Nanobody variants against a DUF1868 protein

The target is a DUF1868 domain-containing protein from Komagataeibacter.

Target sequence: MVARKNGGKNLGLARRRGGGQPEEKKAVLFNQNKFHPDGRPRYFPGNTVICHLPRDGAFFHAMLDLHNQMGQFDFAAKIALLPPSSYHMTVFDGLNNSRRGKRTWPRDLARDTPMPQCDAWAGERLRAFPGRLPNPLRMRPARPDTLRDRQGCRIRLEALDREGANALRRFRASLAAHLGMHDAWQERYVFHATIGYRIRAFTAREAGEFADVMVQWQGRMAARLPEIDLGPPEFCLFDDMHAYHRQFLVA

Starting nanobody, numbered sequentially rather than by an antibody scheme: QVQLVETGGGLVQPGGSLRLSCTASGFDFNLFLMRWVRQAPGKGLEWLSGISGFLLFETYADSVKGRFTISRDNAKNTLYLQMNSLQPDDTAVYFCAALLFGPTPGGRGRGYLDYWGQGTQVTVSS

Backbone model:
């Protein structure tokens, strides 16, 4: 079988080294509302407005390349890498339990409303929502930015041109108003496609390797993918971070 | 069914060059991260190089950086390793390996597919 060294460093791998090692000190944990420490998804229900990545598109395959590359590093054991079928760009965050205590919660929805009723509430309003985005929605990978890219388990996206950026801004603002979600909504929302979630803290070496991978790949995708065409936004329900179930198109 | 077949090994003098090929069948080659790994006599496996399926992003172990070049031809389902400036301590069996990290439906899988060839011998000797 395989000894694993990868990425010019270590073939580190999906498999942990076996052999009954002594118990380590307690690890610092992240995203525990969404994932178990071993990377399995937790029940985390909610709704959202997203564009799934087209599975026959260049960006989907570039994300697969990154997914496979990351899996070779020791740090991959500390990331919950998402199934590629879940890859998407969020257009507007919906409702979930972590939002209940925030200013972003809808004015006209009680903060303790059970999630199935939150889903129905949002769905009814979004079916009546008149806003539209261009179809296709034309995006591109953002230029690499060492400070932004070193920390996120994501590829940053931006509208292909100013017209698209304005359309997204107007759509998001209209959607927020329509839902009564007067959050800290900012004109500087950073669109992105998430590839995974960190679940345990990195060592200094692992943090350096992760940062190098993410900065390099943001740059590689920006150089190689001049345009990413997305379909109409989808109102989706989810029970965890692994699958987003389209209810209808918000078009 | 799944096959990875390495060719191009053999005997070469120190300072010489050799090109290994690995022909794949039975799976969707373009999706897989392809790798070269070697095993010297009496030693463990040593990863050498990898190349991604779509963007062709190359990585190298420090021990071979600058001397070895990985490449792939997705139309021919073939992986290559160009080895230059070979030295006696490059003597090993060289394996082609294919890796795909893939979720299972429903999100519980952290499974992967890890296919290996039988290896080809490279001997660097006067």
């Amino acid at each position: 079988m395989v000894a694993r060294k990868n990425g010019g460093k270590n073939l580190g791998l999906a498999r942990r080294r076996g052999g009954g090692q002594p118990e380590e000190k307690k690890a610092v944990l992240f995203n525990q509302n969404k994932f178990h420490p071993d990377g399995r998804p937790r029940y985390f229900p909610g709704n959202t407005v997203i564009c799934h990545l087209p599975r026959d598109g260049a960006f989907f395959h570039a994300m697969l390349d990154l997914h496979n590359q990351m899996g070779q590093f020791d740090f991959a054991a500390k990331i919950a890498l998402l199934p590629p079928s879940s890859y998407h760009m969020t257009v507007f965050d919906g409702l979930n339990n972590s939002r209940r205590g925030k200013r972003t919660w809808p004015r006209d929805l009680a903060r303790d409303t059970p999630m199935p009723q939150c889903d129905a509430w949002a769905g009814e309003r979004l079916r009546a929502f008149p806003g539209r985005l261009p179809n296709p929605l034309r995006m591109r990978p953002a230029r690499p930015d060492t400070l932004r890219d070193r920390q996120g388990c994501r590829i940053r996206l931006e509208a292909l041109d100013r017209e698209g950026a304005n359309a997204l801004r107007r759509f998001r603002a209209s959607l927020a108003a329509h839902l009564g979600m007067h959050d800290a909504w900012q004109e500087r929302y950073v669109f992105h496609a998430t590839i995974g979630y960190r679940i345990r803290a990195f060592t200094a070496r692992e943090a350096g390797e992760f940062a190098d991978v993410m900065v390099q790949w943001q740059g590689r995708m920006a150089a190689r993918l001049p345009e990413i065409d997305l379909g109409p936004p989808e109102f989706c329900l989810f029970d965890d971070m692994h699958a987003y179930h389209r209810q209808f198109l918000v078009a | 069914q799944v096959q990875l077949v390495e060719t191009g090994g053999g005997l070469v003098q120190p300072g010489g060059s050799l090109r290994l090929s690995c022909t794949a069948s039975g799976f969707d080659f373009n999706l897989f991260l392809m790798r070269w790994v070697r095993q010297a006599p009496g030693k463990g496996l040593e990863w050498l190089s990898g190349i991604s399926g779509f963007l062709l992003f190359e990585t190298y172990a420090d021990s071979v950086k600058g001397r070895f070049t990985i490449s792939r031809d997705n139309a021919k389902n073939t992986l290559y390793l160009q080895m230059n400036s070979l030295q006696p301590d490059d003597t090993a069996v060289y394996f082609c390996a294919a890796l795909l990290f893939g979720p299972t439906p429903g999100g519980r899988g952290r499974g992967y597919l890890d296919y290996w060839g039988q290896g080809t011998q490279v001997t660097v000797s006067s």

All structures and effects on binding here are computed predictions, not laboratory measurements.

1. In the binder's CDR2, Phe54 rests against target Ala58, His61 and Ala62, and Phe57 against target Gln69, Trp217 and Arg220. What do F54I and F57Y do together?

Prediction: The variant scores below the start, which remains the best design so far. It has no reliable modelled pose, and neither substitution can be blamed alone.

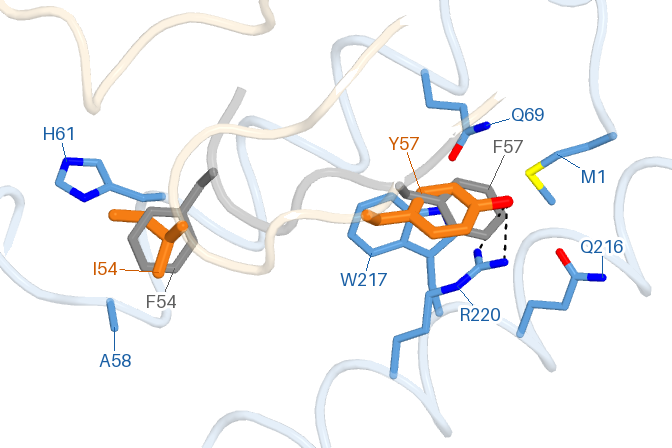
F54I and F57Y near target His61, Trp217 and Arg220, with old side chains gray, new ones orange and target residues blue. Only one of the repeated predictions is pictured each time, with dashes for its possible hydrogen bonds; the discussion ignores those that don't recur across predictions.

2. Leu99 in CDR3 only grazes Asn68 and Gln72 on a target helix. How does L99F fare?

Prediction: It is expected to enhance affinity and is carried forward. Phe99 lies against target Gly71 and Gln72, and the pose shifts, bringing binder Phe101 against target His67 and Leu81. The broad ring probably suits the open surface over the glycine.

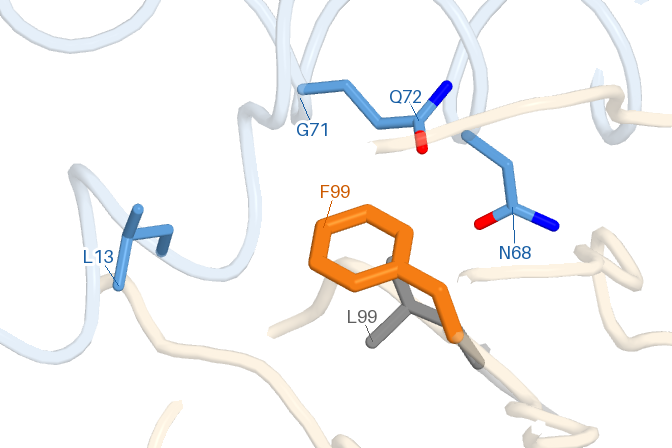
L99F beside target Asn68, Gly71 and Gln72.

3. Ser52 in CDR2 hydrogen-bonds to target Asp65. What follows from S52K?

Prediction: It is computed to be strongly unfavorable and is dropped. No dependable pose emerges. Although lysine complements the aspartate's charge, it may be too long for this close approach.

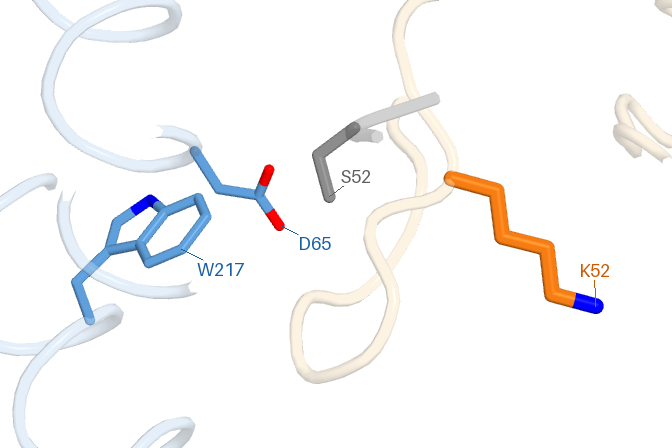
S52K laid onto the earlier design's pose, with target Asp65 and Trp217.

4. Tyr112 in CDR3 now just brushes target Arg16. What is the effect of Y112E?

Prediction: The variant scores below the best design so far, so tyrosine stays. In a shifted pose, Glu112 only skims target Leu13. It forms no salt bridge that might compensate for losing the ring.

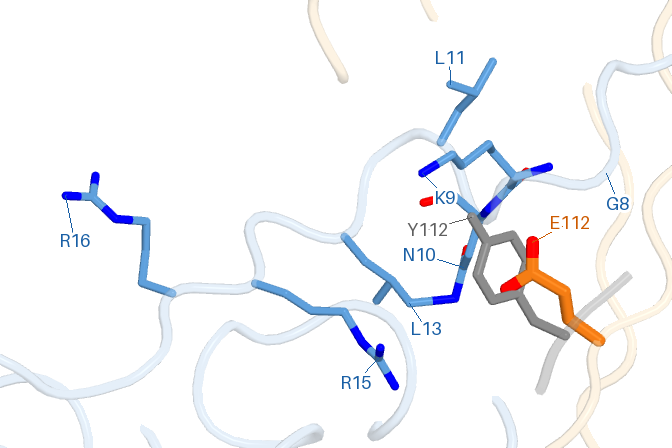
Y112E near target Leu13, Arg15 and Arg16.

5. In CDR2, Leu55 nestles among target Ala62, Trp217 and Arg224, while Phe57 leans on target Trp217 and Arg220. What about L55F with F57E?

Prediction: The pair is expected to reduce affinity and is set aside. Phe55 reaches target Met221 and Glu57 forms a salt bridge with Arg220. However, the pose shifts, position 55 loses its backbone hydrogen bond to Arg224, and binder Phe99 leaves target Gly71 and Gln72. These losses may outweigh the gains.

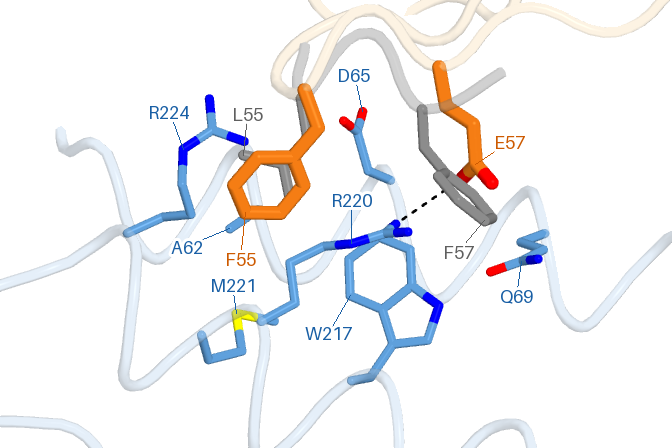
L55F and F57E with target Trp217, Arg220, Met221 and Arg224.

6. Binder Phe54 touches target His61, and its backbone hydrogen-bonds to Asp65. How does F54M compare?

Prediction: It scores far below the best design so far, with no trustworthy pose, and phenylalanine stays. A flexible hydrophobic chain apparently cannot replace the flat ring.

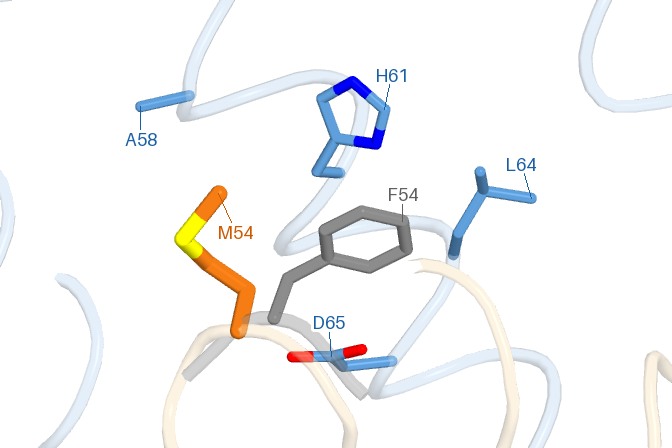
F54M beside target Ala58, His61 and Asp65.

7. Leu100 in CDR3 makes only glancing contact with target Asn68. What happens when L100G removes its side chain?

Prediction: The substitution is computed to be strongly favorable and is kept. Gly100 itself hardly touches the target, but the pose shifts. Binder Leu31 meets target Leu64, binder Arg35 hydrogen-bonds to target Gln72, and binder Phe99 settles against target Asn68, though binder Phe101 loses some contacts. Glycine may give the loop room or flexibility to seat its neighbors.

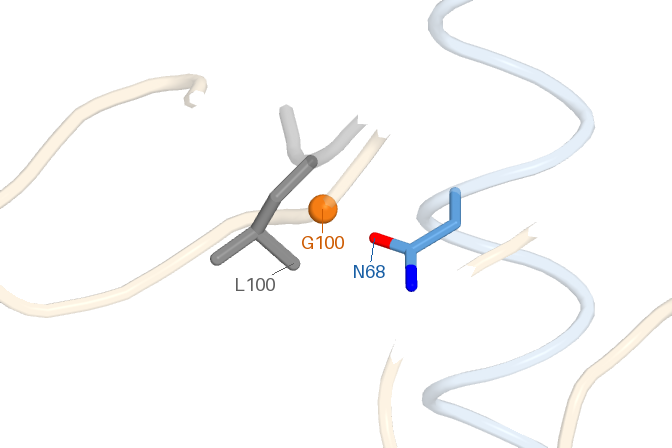
L100G beside target Asn68.

8. Binder Leu55 still sits among target Ala62, Trp217 and Arg224. What does L55F do alone?

Prediction: It is expected to reduce affinity sharply, so leucine remains. The ring adds contacts with target Arg220, Met221 and Leu225, but the pose moves and binder Phe57 comes off target Trp217. The extra bulk probably disturbs the surrounding fit.

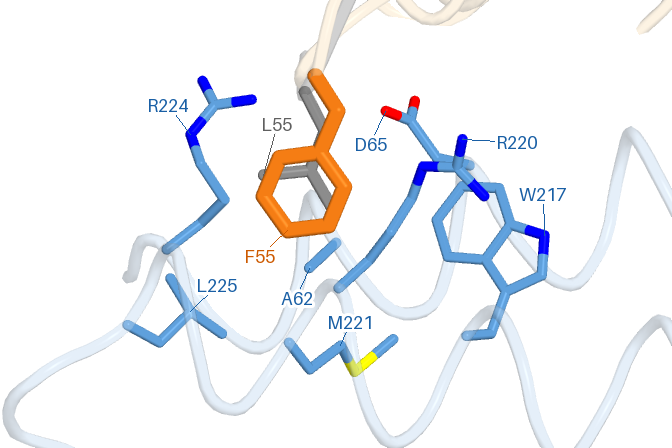
L55F among target Ala62, Trp217, Met221 and Arg224.

9. Thr59 in CDR2 lightly touches target Gln69, as Asp114 in CDR3 does target Val2. What comes of T59Q with D114W?

Prediction: The combination is computed to be unfavorable and is discarded. Gln59 hydrogen-bonds to Gln69, Trp114 grazes target Lys5, and binder Leu33 loses target Asn68. These contacts do not clearly explain the result.

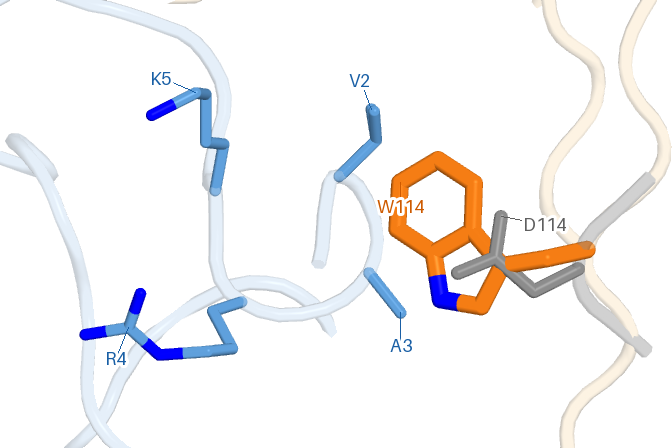
D114W near target Val2, Ala3, Arg4 and Lys5.

10. Gly53 in CDR2 makes a backbone hydrogen bond to target Asp65. Phe101 in CDR3 makes one to target Asn68 and contacts His67 and Pro84. How do G53R and F101Y fare together?

Prediction: They score far below the best design so far, and the variant is dropped. No reliable pose is found. Arginine may crowd the target helix, but this variant does not separate the substitutions.

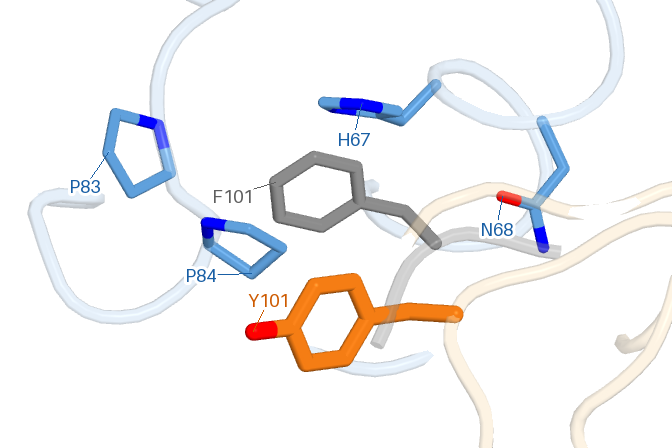
F101Y laid onto the earlier design's pose, with target His67, Asn68 and Pro84.

11. Binder Gly100 scarcely contacts target Asn68. What does G100N bring?

Prediction: It is expected to reduce affinity greatly, and glycine is retained. Asn100 also merely brushes Asn68, while a shift separates binder Leu31 from target Leu64 and binder Phe101 from target Pro84. With leucine and asparagine both behind glycine, having no side chain seems to be the advantage.

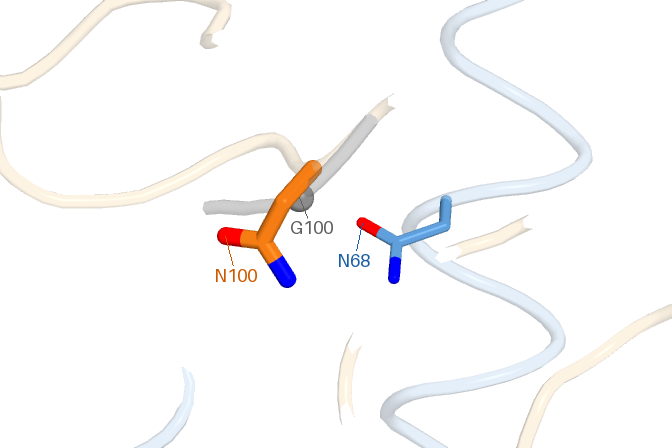
G100N beside target Asn68.

12. Binder Phe54 covers target Ala58, His61 and Ala62, while binder Asp114 skims target Val2. What about F54W with D114G?

Prediction: This pair is computed to be highly unfavorable and is not kept. In the shifted pose, Trp54 holds Ala58 and His61 but loses Ala62, and Gly114 has no lasting target contact. Tryptophan may be too large, though D114G could also contribute.

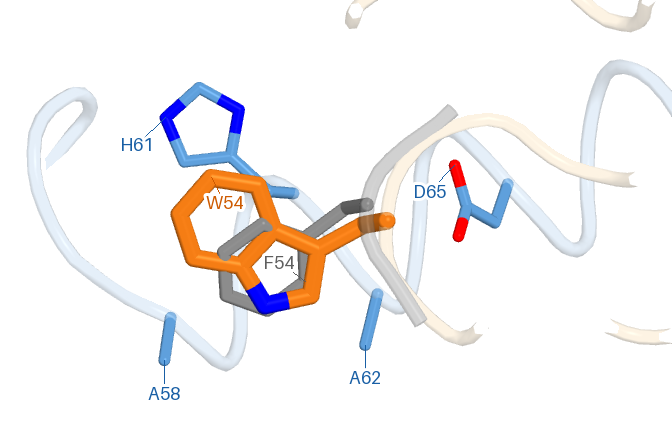
F54W with target Ala58, His61, Ala62 and Asp65.

13. Binder Leu55 contacts target Ala62, Trp217 and Arg224, and binder Phe99 spans target Asn68, Gly71 and Gln72. Where do L55Y and F99M leave the design?

Prediction: The variant scores far below the best design so far, which stands. Without a dependable pose, crowding at 55 and loss of the ring at 99 are both only possible causes.

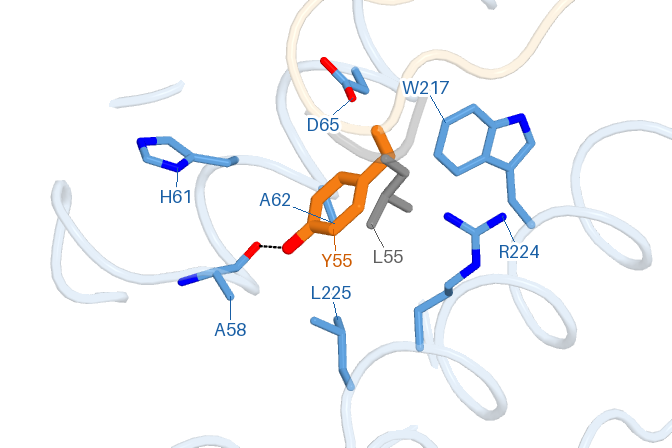
L55Y near target Ala62, Trp217 and Arg224.

14. Binder Ser52 retains its hydrogen bond to target Asp65. What does S52H do?

Prediction: It is expected to reduce affinity, so serine stays. His52 touches target Asp65, Gln69 and Trp217, but hydrogen-bonds to Gln69 instead, and binder Phe57 shifts from Trp217 to target Arg224. As with lysine, the larger side chain probably fits less well.

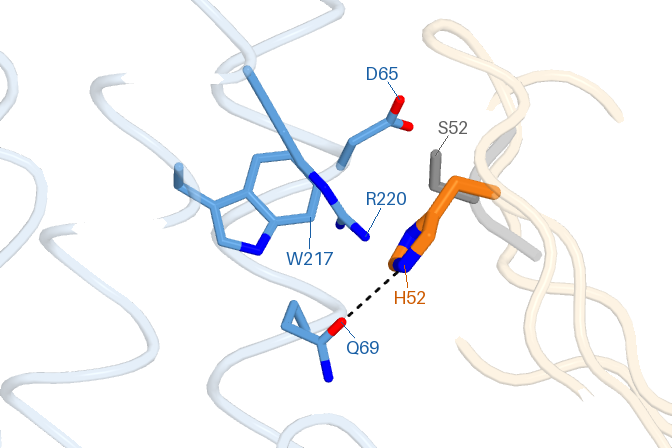
S52H among target Asp65, Gln69, Trp217 and Arg220.

15. The ring of binder Phe54 lies across target Ala58, His61 and Ala62. What follows from F54D?

Prediction: The substitution is computed to be very unfavorable and is rejected. The binder takes a different pose, in which Asp54 has no persistent partner. A small charged group likely suits this largely nonpolar patch poorly.

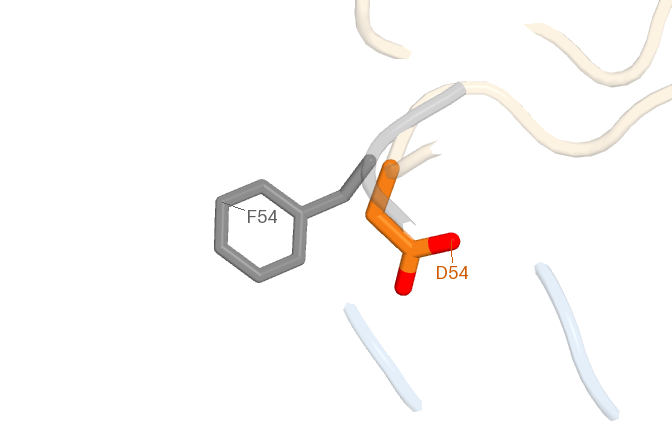
F54D with the old binder laid onto the new pose and no target residue close enough to be drawn.

16. Leu56 in CDR2 grazes target Asp65, and binder Phe101 rests on target His67 and Pro84. How do L56E and F101Y fare together?

Prediction: The variant scores above the best design so far, and both substitutions are kept. Glu56 remains marginal to the interface, while Tyr101 keeps Pro84 and the backbone hydrogen bond to target Asn68. The contacts do not explain the gain, and neither substitution earns sole credit. Tyrosine's presence here does suggest that G53R was the main problem in variant 10.

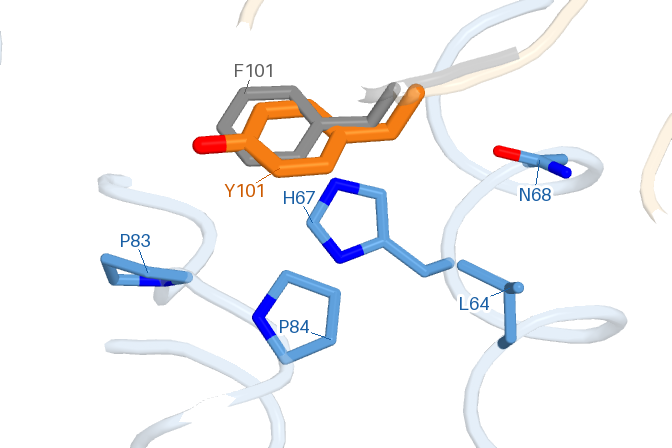
F101Y beside target His67, Asn68 and Pro84.

17. Binder Gly53 meets target Asp65 through a backbone hydrogen bond. What is the effect of G53N?

Prediction: It is computed to be unfavorable, and glycine remains. Asn53 hydrogen-bonds to target Asp65 and Asn68, but the pose shifts and binder Leu31 loses target Leu64. Accommodating a side chain here may cost more than its hydrogen bonds return.

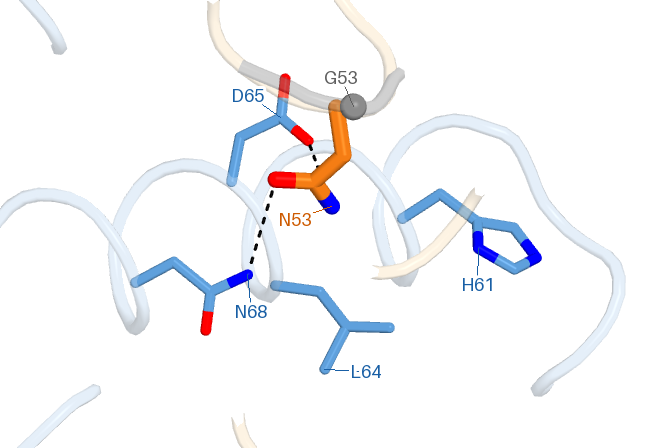
G53N near target Leu64, Asp65 and Asn68.

The best design overall is variant 16, carrying L56E, L99F, L100G and F101Y. It scores far above the start, and its interface is predicted with confidence.

Final sequence: QVQLVETGGGLVQPGGSLRLSCTASGFDFNLFLMRWVRQAPGKGLEWLSGISGFLEFETYADSVKGRFTISRDNAKNTLYLQMNSLQPDDTAVYFCAAFGYGPTPGGRGRGYLDYWGQGTQVTVSS

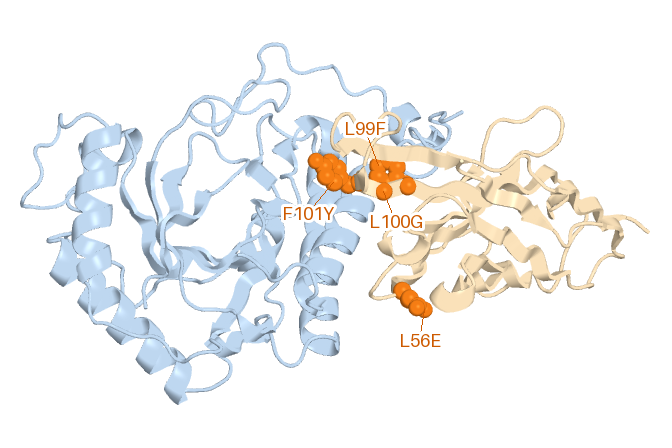
The whole final complex, with the target pale blue, the binder pale orange and side chains that differ from the start as orange spheres.

What, then, does this target want from a binder? The predictions favor a close fit along the target's helical stretch from Ala58 to Gln72, with binder positions 52 to 55 hydrogen-bonding to target Asp65. They prefer a small serine at 52, glycine at 53, a phenyl ring at 54 and leucine rather than an aromatic at 55. Binder Leu55 and Phe57 also cover the neighboring helix around target Trp217.

In CDR3, they favor phenylalanine at 99 over target Gly71, glycine at 100, and tyrosine rather than glutamate at 112, which ends up hydrogen-bonded to target His67. An aromatic ring at 101 meets target Pro84, while CDR1 residues Leu31, Leu33 and Arg35 support the fit along the main helix.

The predictions argue against enlarging binder positions 52, 53, 55 or 100, and against replacing Phe54. A new hydrogen bond, salt bridge or broader contact does not ensure better predicted affinity, especially when it displaces contacts elsewhere.